# Antibody replacements against a thioredoxin-like protein

The target is a thioredoxin-like fold domain-containing protein from Bacillota.

Target sequence: MKKVLMMIQESCPYCRQALRMMDELKEERPEYKAVEVKIVDENREKALADSLDYWYVPTYFVDGVKVHEGVPTMEKVRKVYEKALN

Starting Fv, numbered sequentially along each chain: VH: EVQLQESGTELVKPGASVKISCKASGYSFIGYTLHWVKQRPEQGLEWIGYINPLWDIAKYNEKFKVKATLTADQSSSTAYMQLNSLTSEDSAVYFCKRGHGTHNLEEYWGQGTTLTVSS VL: DIELTQSPSSLSASLGGKVTITCKASQDIDNVLGWYQHKPGKGPRLLIHYASNLQPGIPSRFRGSGSGRDYSFSISNLEGGDIATYYCLQPFENRTFGGGTKLEIK

Here is the predicted structure of the unmutated complex.
Amino acid sequence: MKKVLMMIQESCPYCRQALRMMDELKEERPEYKAVEVKIVDENREKALADSLDYWYVPTYFVDGVKVHEGVPTMEKVRKVYEKALN
Amino acid sequence: EVQLQESGTELVKPGASVKISCKASGYSFIGYTLHWVKQRPEQGLEWIGYINPLWDIAKYNEKFKVKATLTADQSSSTAYMQLNSLTSEDSAVYFCKRGHGTHNLEEYWGQGTTLTVSS
Amino acid sequence: DIELTQSPSSLSASLGGKVTITCKASQDIDNVLGWYQHKPGKGPRLLIHYASNLQPGIPSRFRGSGSGRDYSFSISNLEGGDIATYYCLQPFENRTFGGGTKLEIK
């Protein structure tokens, strides 16, 4: 099981959309519930955020490798879970 | 005003090592990564790596893992790049760059350090 | 590493004209691509981030487009100050640059 880091901002509408997509995906495939996603607000963890290579939230890293940055879709968020399971 | 001041022009012998500096001012040094870029006229730009000064953690382009060592000194707000086992292929201009941060996306670059490895 | 194949390697154009530069990635990079302007004696300057978004203060005659693996950059209404080498950059994974395009204006 690979480690997932999700960078967000609290006020970001796309981040809220991504979180809803994550909930929907876990309902579709319960195996995704085993994937632990560390959710970090870039404004609360500025040093971590500045050390990471991204322009826009939401951004996902799986074992330190970026898998998604920017506007989410169900398929792009599914890819995060699939990368974490494999 | 954010400023990155690099060390001056370096003339070195093949096989030697050199340490290039990048002194930062005008911002919180430990709050941003510092990146290094190699520029050669016919080969363009190459990313060398970056250092996070808060944790003294560096990440490297695989091409440069053996060639370069990145360090930072919080007390002097200075980042360093040591280049080892110099050859003519290391003759280039080397830029330091502050990462853009999460708010305004602005990048800040040093003026460049010209390294000449004389055969 | 993600390779960026940039075309052409050089361009010559007239003042007031338009040029287009392309950048093809070896894999899908989800619009995580920037365009840099580099003039001798200065550090590179980021013009466009996330494939199409202008940096603050950059005029709209600079434009970026594309998705997936295929990206384009154009400059309209060319000015003498646009003489430079232009690079695409992907910071999706392990930052790599395209080979560069030298622009001359006649």

All structures and outcomes here are computed predictions, and none has been confirmed by experiment.

## Trial 1: heavy-chain H100L

The starting design is our first reference. Its heavy-chain His100, replaced here by leucine, lies against target Trp55 and hydrogen-bonds to the target Tyr54 backbone. The predicted binding call for H100L is a large loss. The variant has no reliable pose, but the site plausibly wants a flat, polar ring, and leucine is neither flat nor polar.

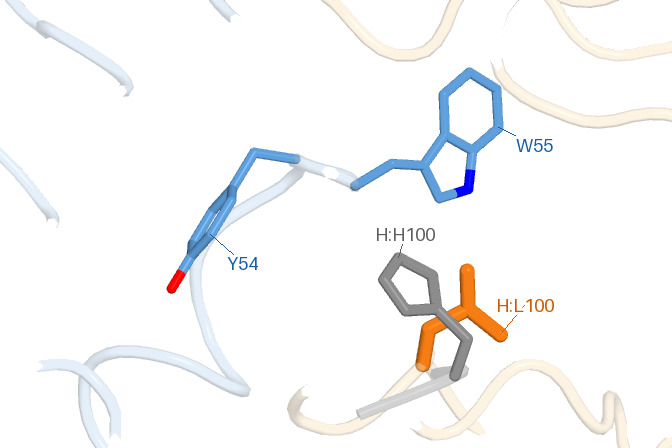
Heavy-chain H100L overlaid on the reference pose, with the old side chain gray, the new one orange, and target Tyr54 and Trp55 blue. In every panel, a dashed line is a polar contact in that particular model; the discussion ignores those that don't recur across predictions.

## Trial 2: heavy-chain W55F, H103L and E106R

Heavy-chain Trp55 rests on target Leu48, heavy-chain His103 hydrogen-bonds to target Asn43, and heavy-chain Glu106 has no steady partner. The computed effect of replacing all three is strongly unfavorable. With no dependable model of the complex, we cannot say which replacement hurts.

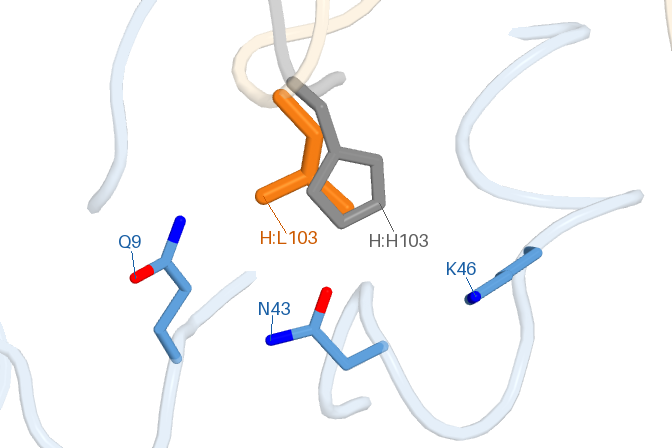
Heavy-chain H103L overlaid on the reference pose, with target Gln9, Asn43 and Lys46.

## Trial 3: heavy-chain T102S, light-chain P91K

Heavy-chain Thr102 touches target Glu42 and Ala49. Light-chain Pro91 meets target Trp55, and its backbone hydrogen-bonds to target Lys66. The pair is predicted to be a large regression from the reference. The pose is uncertain, and neither replacement can be judged separately.

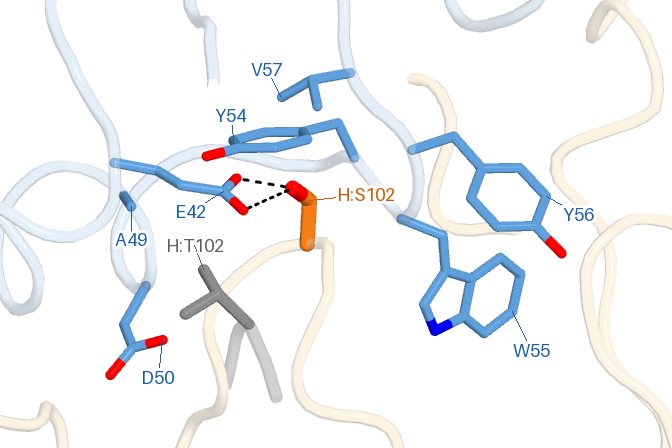
Heavy-chain T102S, with target residues including Glu42, Ala49 and Asp50.

## Trial 4: heavy-chain H100Q, light-chain F92Y

Glutamine replaces the histidine beside target Tyr54 and Trp55, while light-chain Phe92, against target Lys66 and Val67, gains a hydroxyl. The modelled binding call is a large loss, again without a trustworthy pose. Together with H100L, this hints that the histidine ring matters, although F92Y confounds the comparison.

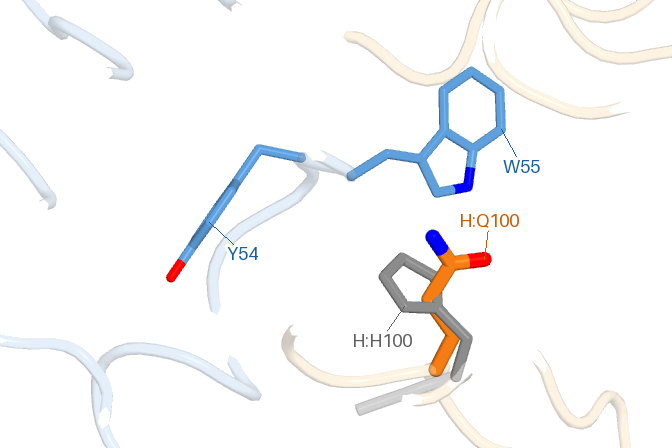
Heavy-chain H100Q overlaid on the reference pose, with target Tyr54 and Trp55.

## Trial 5: heavy-chain Y32H and T102S, light-chain D30N

Heavy-chain Tyr32 leans on target Asp50, heavy-chain Thr102 sits against target Glu42 and Ala49, and light-chain Asp30 grazes target Glu69 and Lys76. The predicted effect on binding is strongly favorable, and this becomes the reference.

Heavy-chain His32 adds a hydrogen bond to the target Asp50 backbone, and heavy-chain Ser102 meets target Tyr54. Light-chain Asn30 hydrogen-bonds to target Lys76 and the backbone of target Glu69 and Val71, while light-chain Asp28 gains a salt bridge to the same lysine. Heavy-chain His100 loses its bond to the target Tyr54 backbone. Trading a carboxylate near target Glu69 for a hydrogen-bond donor may help, but the credit belongs to the set.

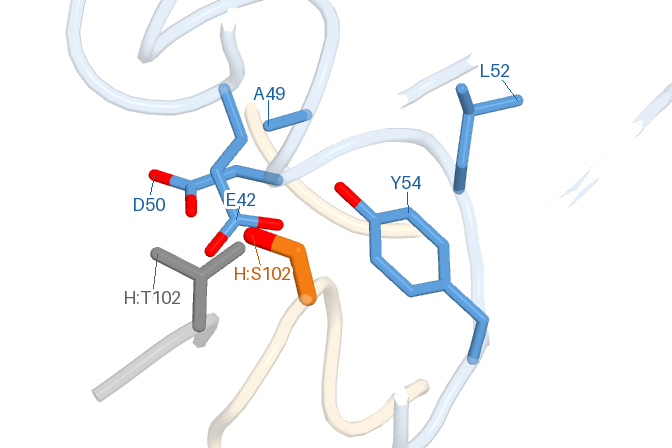
Heavy-chain T102S, with target residues including Glu42, Asp50 and Tyr54.

## Trial 6: heavy-chain G99S and L105Y, light-chain Y50W

Heavy-chain Gly99 and Leu105 brush target Asp53 and Trp55, respectively. Light-chain Tyr50 contacts target Trp55, Tyr56 and Gly70 and hydrogen-bonds to the target Val71 backbone. The prediction is a large regression from the reference. No reliable pose emerges; every replacement adds bulk, so crowding is one possibility.

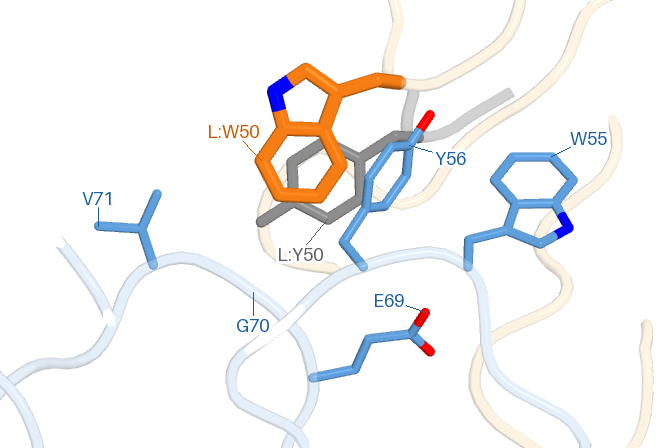
Light-chain Y50W, with target residues including Trp55, Tyr56 and Val71.

## Trial 7: light-chain P91K

Lysine replaces light-chain Pro91, which still rests on target Trp55. The predicted binding call is a gain, and P91K joins the reference.

The lysine keeps that contact, forms a salt bridge with target Asp53, and hydrogen-bonds through its backbone to target Lys66. Its hydrocarbon stem and charged tip probably suit the neighboring ring and acid. Both replacements from trial 3 are now present, so their value appears to depend on heavy-chain Y32H, light-chain D30N or both.

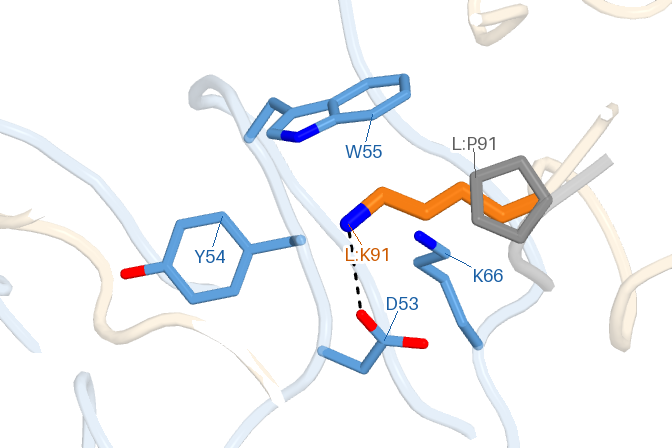
Light-chain P91K, with target Asp53, Tyr54, Trp55 and Lys66.

## Trial 8: heavy-chain W55F, light-chain F92Y

Heavy-chain Trp55 covers target Leu48, and light-chain Phe92 now lies against target His68. The computed effect on binding is favorable, and both replacements enter the reference. The smaller heavy-chain ring still reaches the leucine, and light-chain Tyr92 adds a hydrogen bond to target His68. That bond could explain the gain, though neither replacement is tested alone.

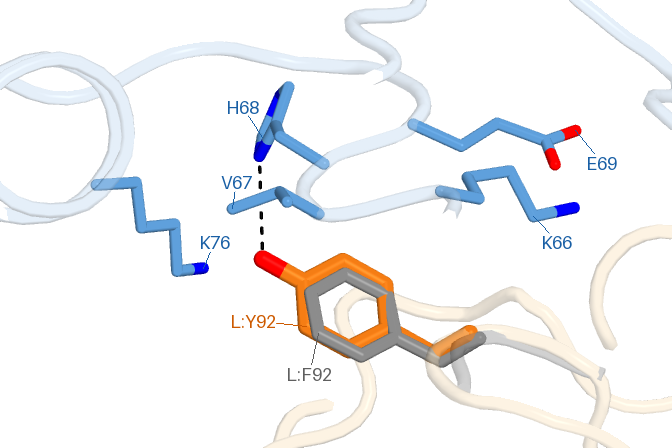
Light-chain F92Y, with target residues including Lys66, Val67 and His68.

## Trial 9: heavy-chain H100Y and H103T

Heavy-chain His100 now both touches and hydrogen-bonds to target Trp55, while heavy-chain His103 bonds to target Asn43 and leans on target Lys46. The pair is a predicted regression from the reference. The tyrosine keeps the packing without the hydrogen bond, and the threonine bonds to target Asp50 instead. Light-chain His49 also loses target Tyr56. New bonds from heavy-chain Ser102 apparently do not compensate.

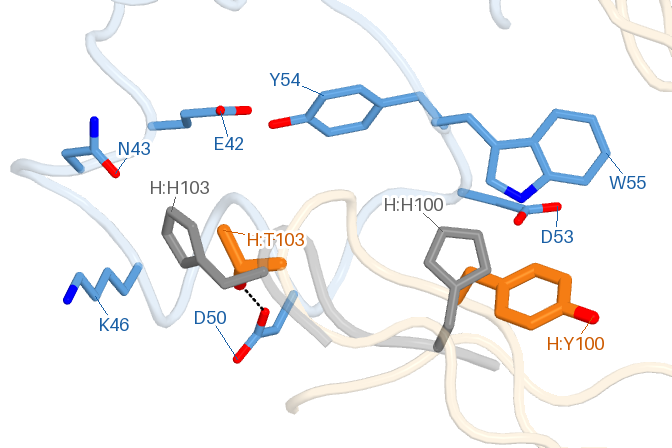
Heavy-chain H100Y and H103T, with target residues including Asn43, Asp50 and Trp55.

## Trial 10: heavy-chain G101S

Serine replaces heavy-chain Gly101, which only skims target Asp50. The modelled binding call is essentially no change, so the reference keeps glycine. The serine touches and hydrogen-bonds to that aspartate, but heavy-chain Ser102 loses its backbone bond there and its contact with target Ala49. The gains and losses seem to cancel.

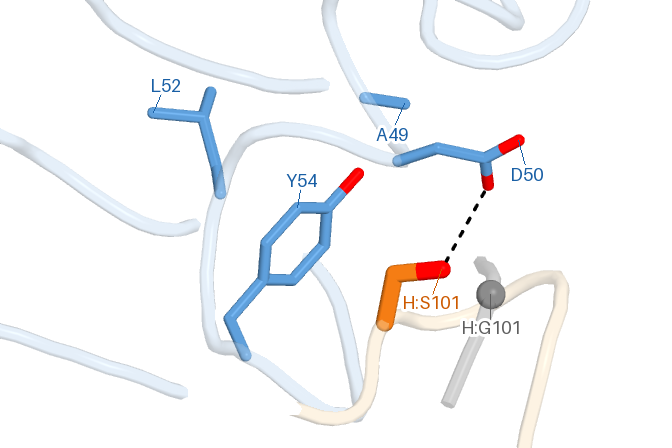
Heavy-chain G101S, with target Ala49, Asp50, Leu52 and Tyr54.

## Trial 11: heavy-chain G31S, G101S and H103L

Both heavy-chain glycines lightly touch target Asp50, and Gly31 also grazes target Ser51. Heavy-chain His103 engages target Asn43 and Lys46. The expected effect on binding is unfavorable.

Heavy-chain Ser31 makes a backbone hydrogen bond with target Ser51, and heavy-chain Ser101 again bonds to target Asp50. The leucine lies against target Glu42 and Lys46 but cannot bond to target Asn43. Since G101S alone is neutral, suspicion falls on H103L, G31S or the combination.

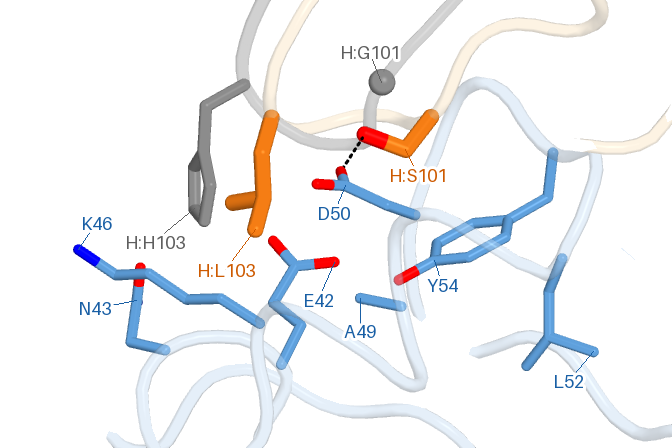
Heavy-chain H103L and G101S, with target residues including Asn43, Lys46 and Asp50.

## Trial 12: light-chain N30V

Light-chain Asn30 hydrogen-bonds to target Lys76 and the backbone of target Glu69 and Val71. N30V is computed as a regression from the reference. Valine settles against target His68 and Gly70 but makes none of those bonds, suggesting that this stretch of backbone is better served by an amide.

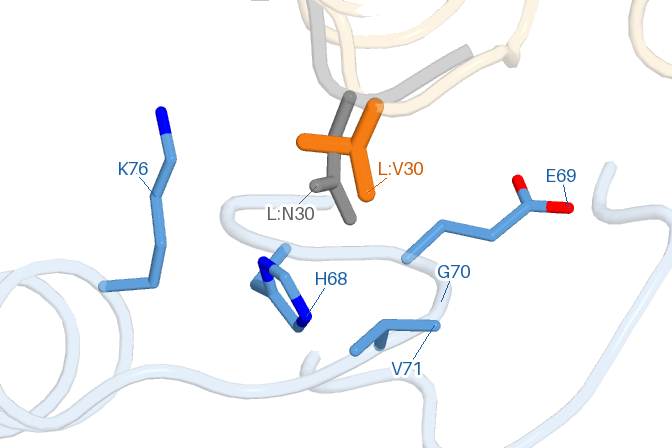
Light-chain N30V, with target His68, Glu69, Gly70, Val71 and Lys76.

## Trial 13: heavy-chain S102M, light-chain L33Q and G34Y

Heavy-chain Ser102 touches target Ala49 and hydrogen-bonds to target Asp50, while light-chain Leu33 and Gly34 scarcely reach target Trp55. The predicted binding call is a large loss.

Methionine contacts target Glu42 and Ala49 without bonding to the aspartate, and neither new light-chain residue finds a steady partner. Hydrogen bonds to target Asn43 and Tyr56 also disappear. The disturbance looks widespread and cannot be assigned to one replacement.

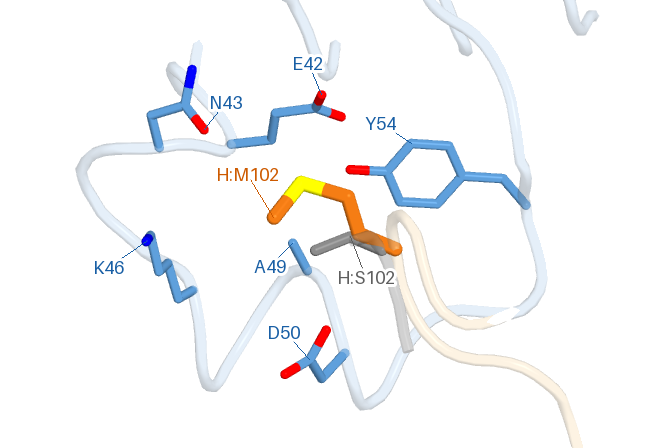
Heavy-chain S102M, with target residues including Glu42, Ala49 and Asp50.

## Trial 14: light-chain V32H

Light-chain Val32 sits against target Trp55 and Glu69. The modelled effect of V32H on binding is strongly unfavorable. There is no dependable pose to inspect, but a larger, polar ring may fit poorly in the space valine fills.

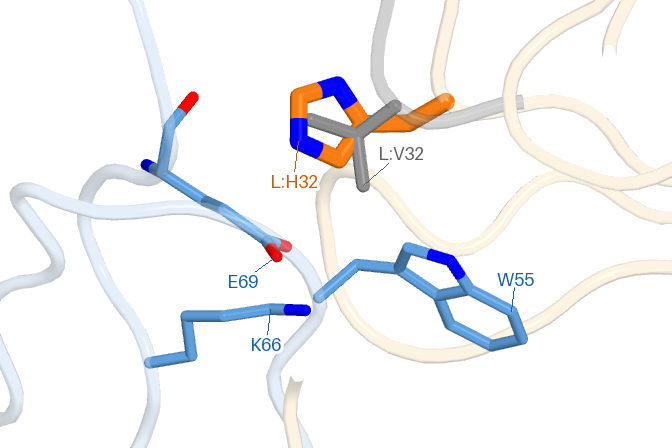
Light-chain V32H, with target Trp55, Lys66 and Glu69.

## Trial 15: light-chain H49S and Y92A

Light-chain His49, a framework residue, contacts target Trp55 and Tyr56 and hydrogen-bonds to the latter. Light-chain Tyr92 touches and bonds to target His68. Shortening both gives a predicted regression from the reference. The serine retains only target Trp55, the alanine just brushes target Lys66, and light-chain Asn53 loses its bond to target Tyr56. Either missing ring could account for the decline.

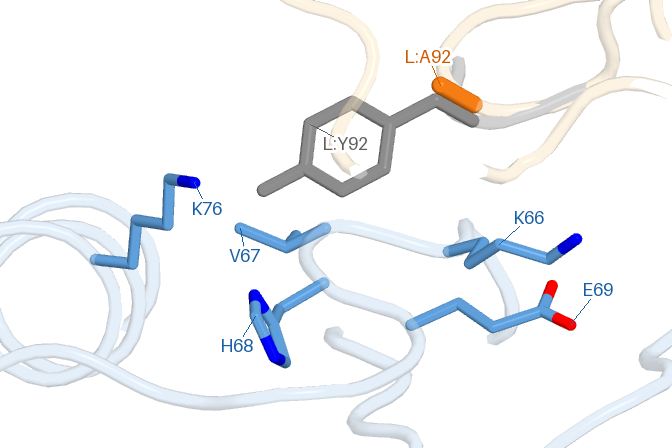
Light-chain Y92A, with target residues including Lys66 and His68.

## Trial 16: heavy-chain G101S, light-chain E93P

Heavy-chain Gly101 grazes target Asp50, and light-chain Glu93 forms a salt bridge with target Lys79. The computed binding call is a loss. The serine bonds to the aspartate as before, while proline gives up the salt bridge and hardly reaches target Lys66. Given the neutral result for G101S alone, E93P is the likelier cause, through lost charge or a stiffened loop.

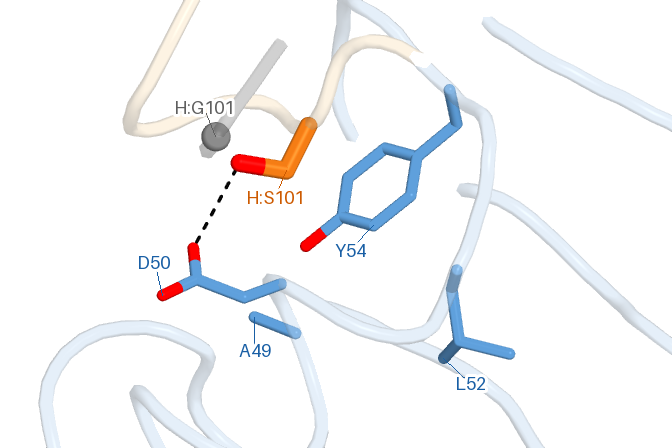
Heavy-chain G101S, with target Ala49, Asp50, Leu52 and Tyr54.

## Trial 17: light-chain V32D

Aspartate replaces the light-chain valine resting on target Trp55 and Glu69. The predicted effect on binding is strongly unfavorable. It gains a salt bridge to target Lys66, but loses the packing and sets a negative charge beside target Glu69. Taken with V32H, this suggests a site for a small nonpolar residue.

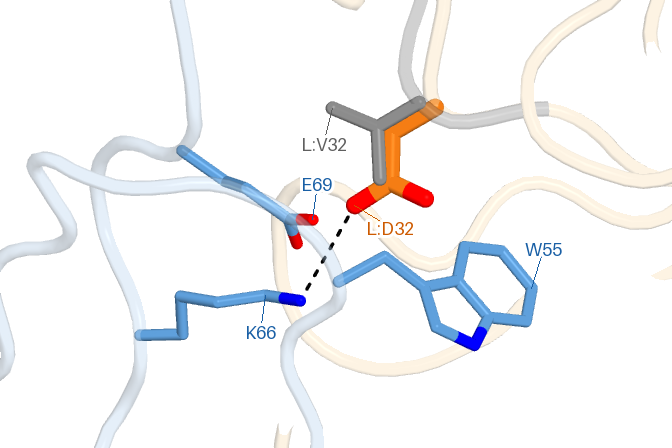
Light-chain V32D, with target Trp55, Lys66 and Glu69.

## Trial 18: light-chain D28W

Light-chain Asp28 forms a salt bridge with target Lys76. D28W is modelled as a large regression from the reference. Tryptophan lies against the lysine without pairing its charge, and light-chain Asn30 loses its hold on that residue too. The aspartate may therefore also position the lysine for its neighbor.

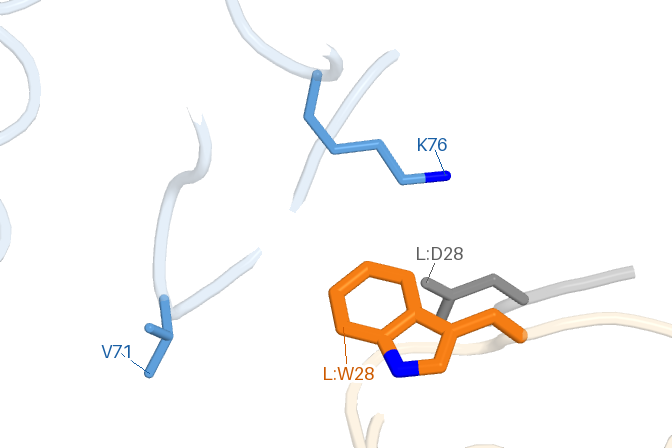
Light-chain D28W, with target Val71 and Lys76.

## The resulting design and what the target wants

The best design comes from trial 8 and is predicted to bind far better than the start. It carries heavy-chain Y32H, W55F and T102S, and light-chain D30N, P91K and F92Y.

Final sequence: VH: EVQLQESGTELVKPGASVKISCKASGYSFIGHTLHWVKQRPEQGLEWIGYINPLFDIAKYNEKFKVKATLTADQSSSTAYMQLNSLTSEDSAVYFCKRGHGSHNLEEYWGQGTTLTVSS VL: DIELTQSPSSLSASLGGKVTITCKASQDINNVLGWYQHKPGKGPRLLIHYASNLQPGIPSRFRGSGSGRDYSFSISNLEGGDIATYYCLQKYENRTFGGGTKLEIK

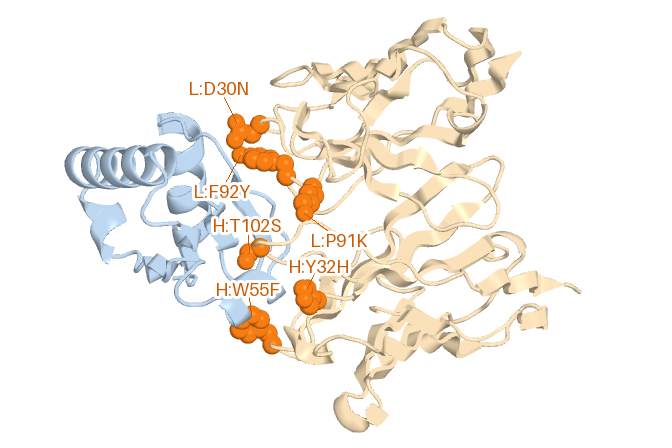
The whole final complex, with the target pale blue, the binder pale orange, and side chains that differ from the start as orange spheres.

The predictions favor surrounding target Trp55 and Tyr56 with rings at heavy-chain His100 and light-chain His49 and Tyr50, alongside a small nonpolar light-chain Val32. They also favor complementary charges: light-chain Lys91 and Arg95 at target Asp53, light-chain Asp28 at target Lys76, and light-chain Glu93 at target Lys79.

The favored hydrogen-bonding partners are light-chain Asn30 for the backbone of target Glu69 and Val71, light-chain Tyr92 for target His68, and heavy-chain Ser102 and His103 for target Asp50 and Asn43. Heavy-chain Phe55 appears sufficient to cover target Leu48. Several of these preferences rest on combined replacements, and light-chain Arg95 is supported by its contact alone.

The predictions argue against removing the heavy-chain His100 ring, putting histidine or an acid at light-chain position 32, or exchanging the polar contacts of light-chain Asp28 and Asn30 for hydrophobic packing. They favor a new contact mainly when it does not cost the important ones around it.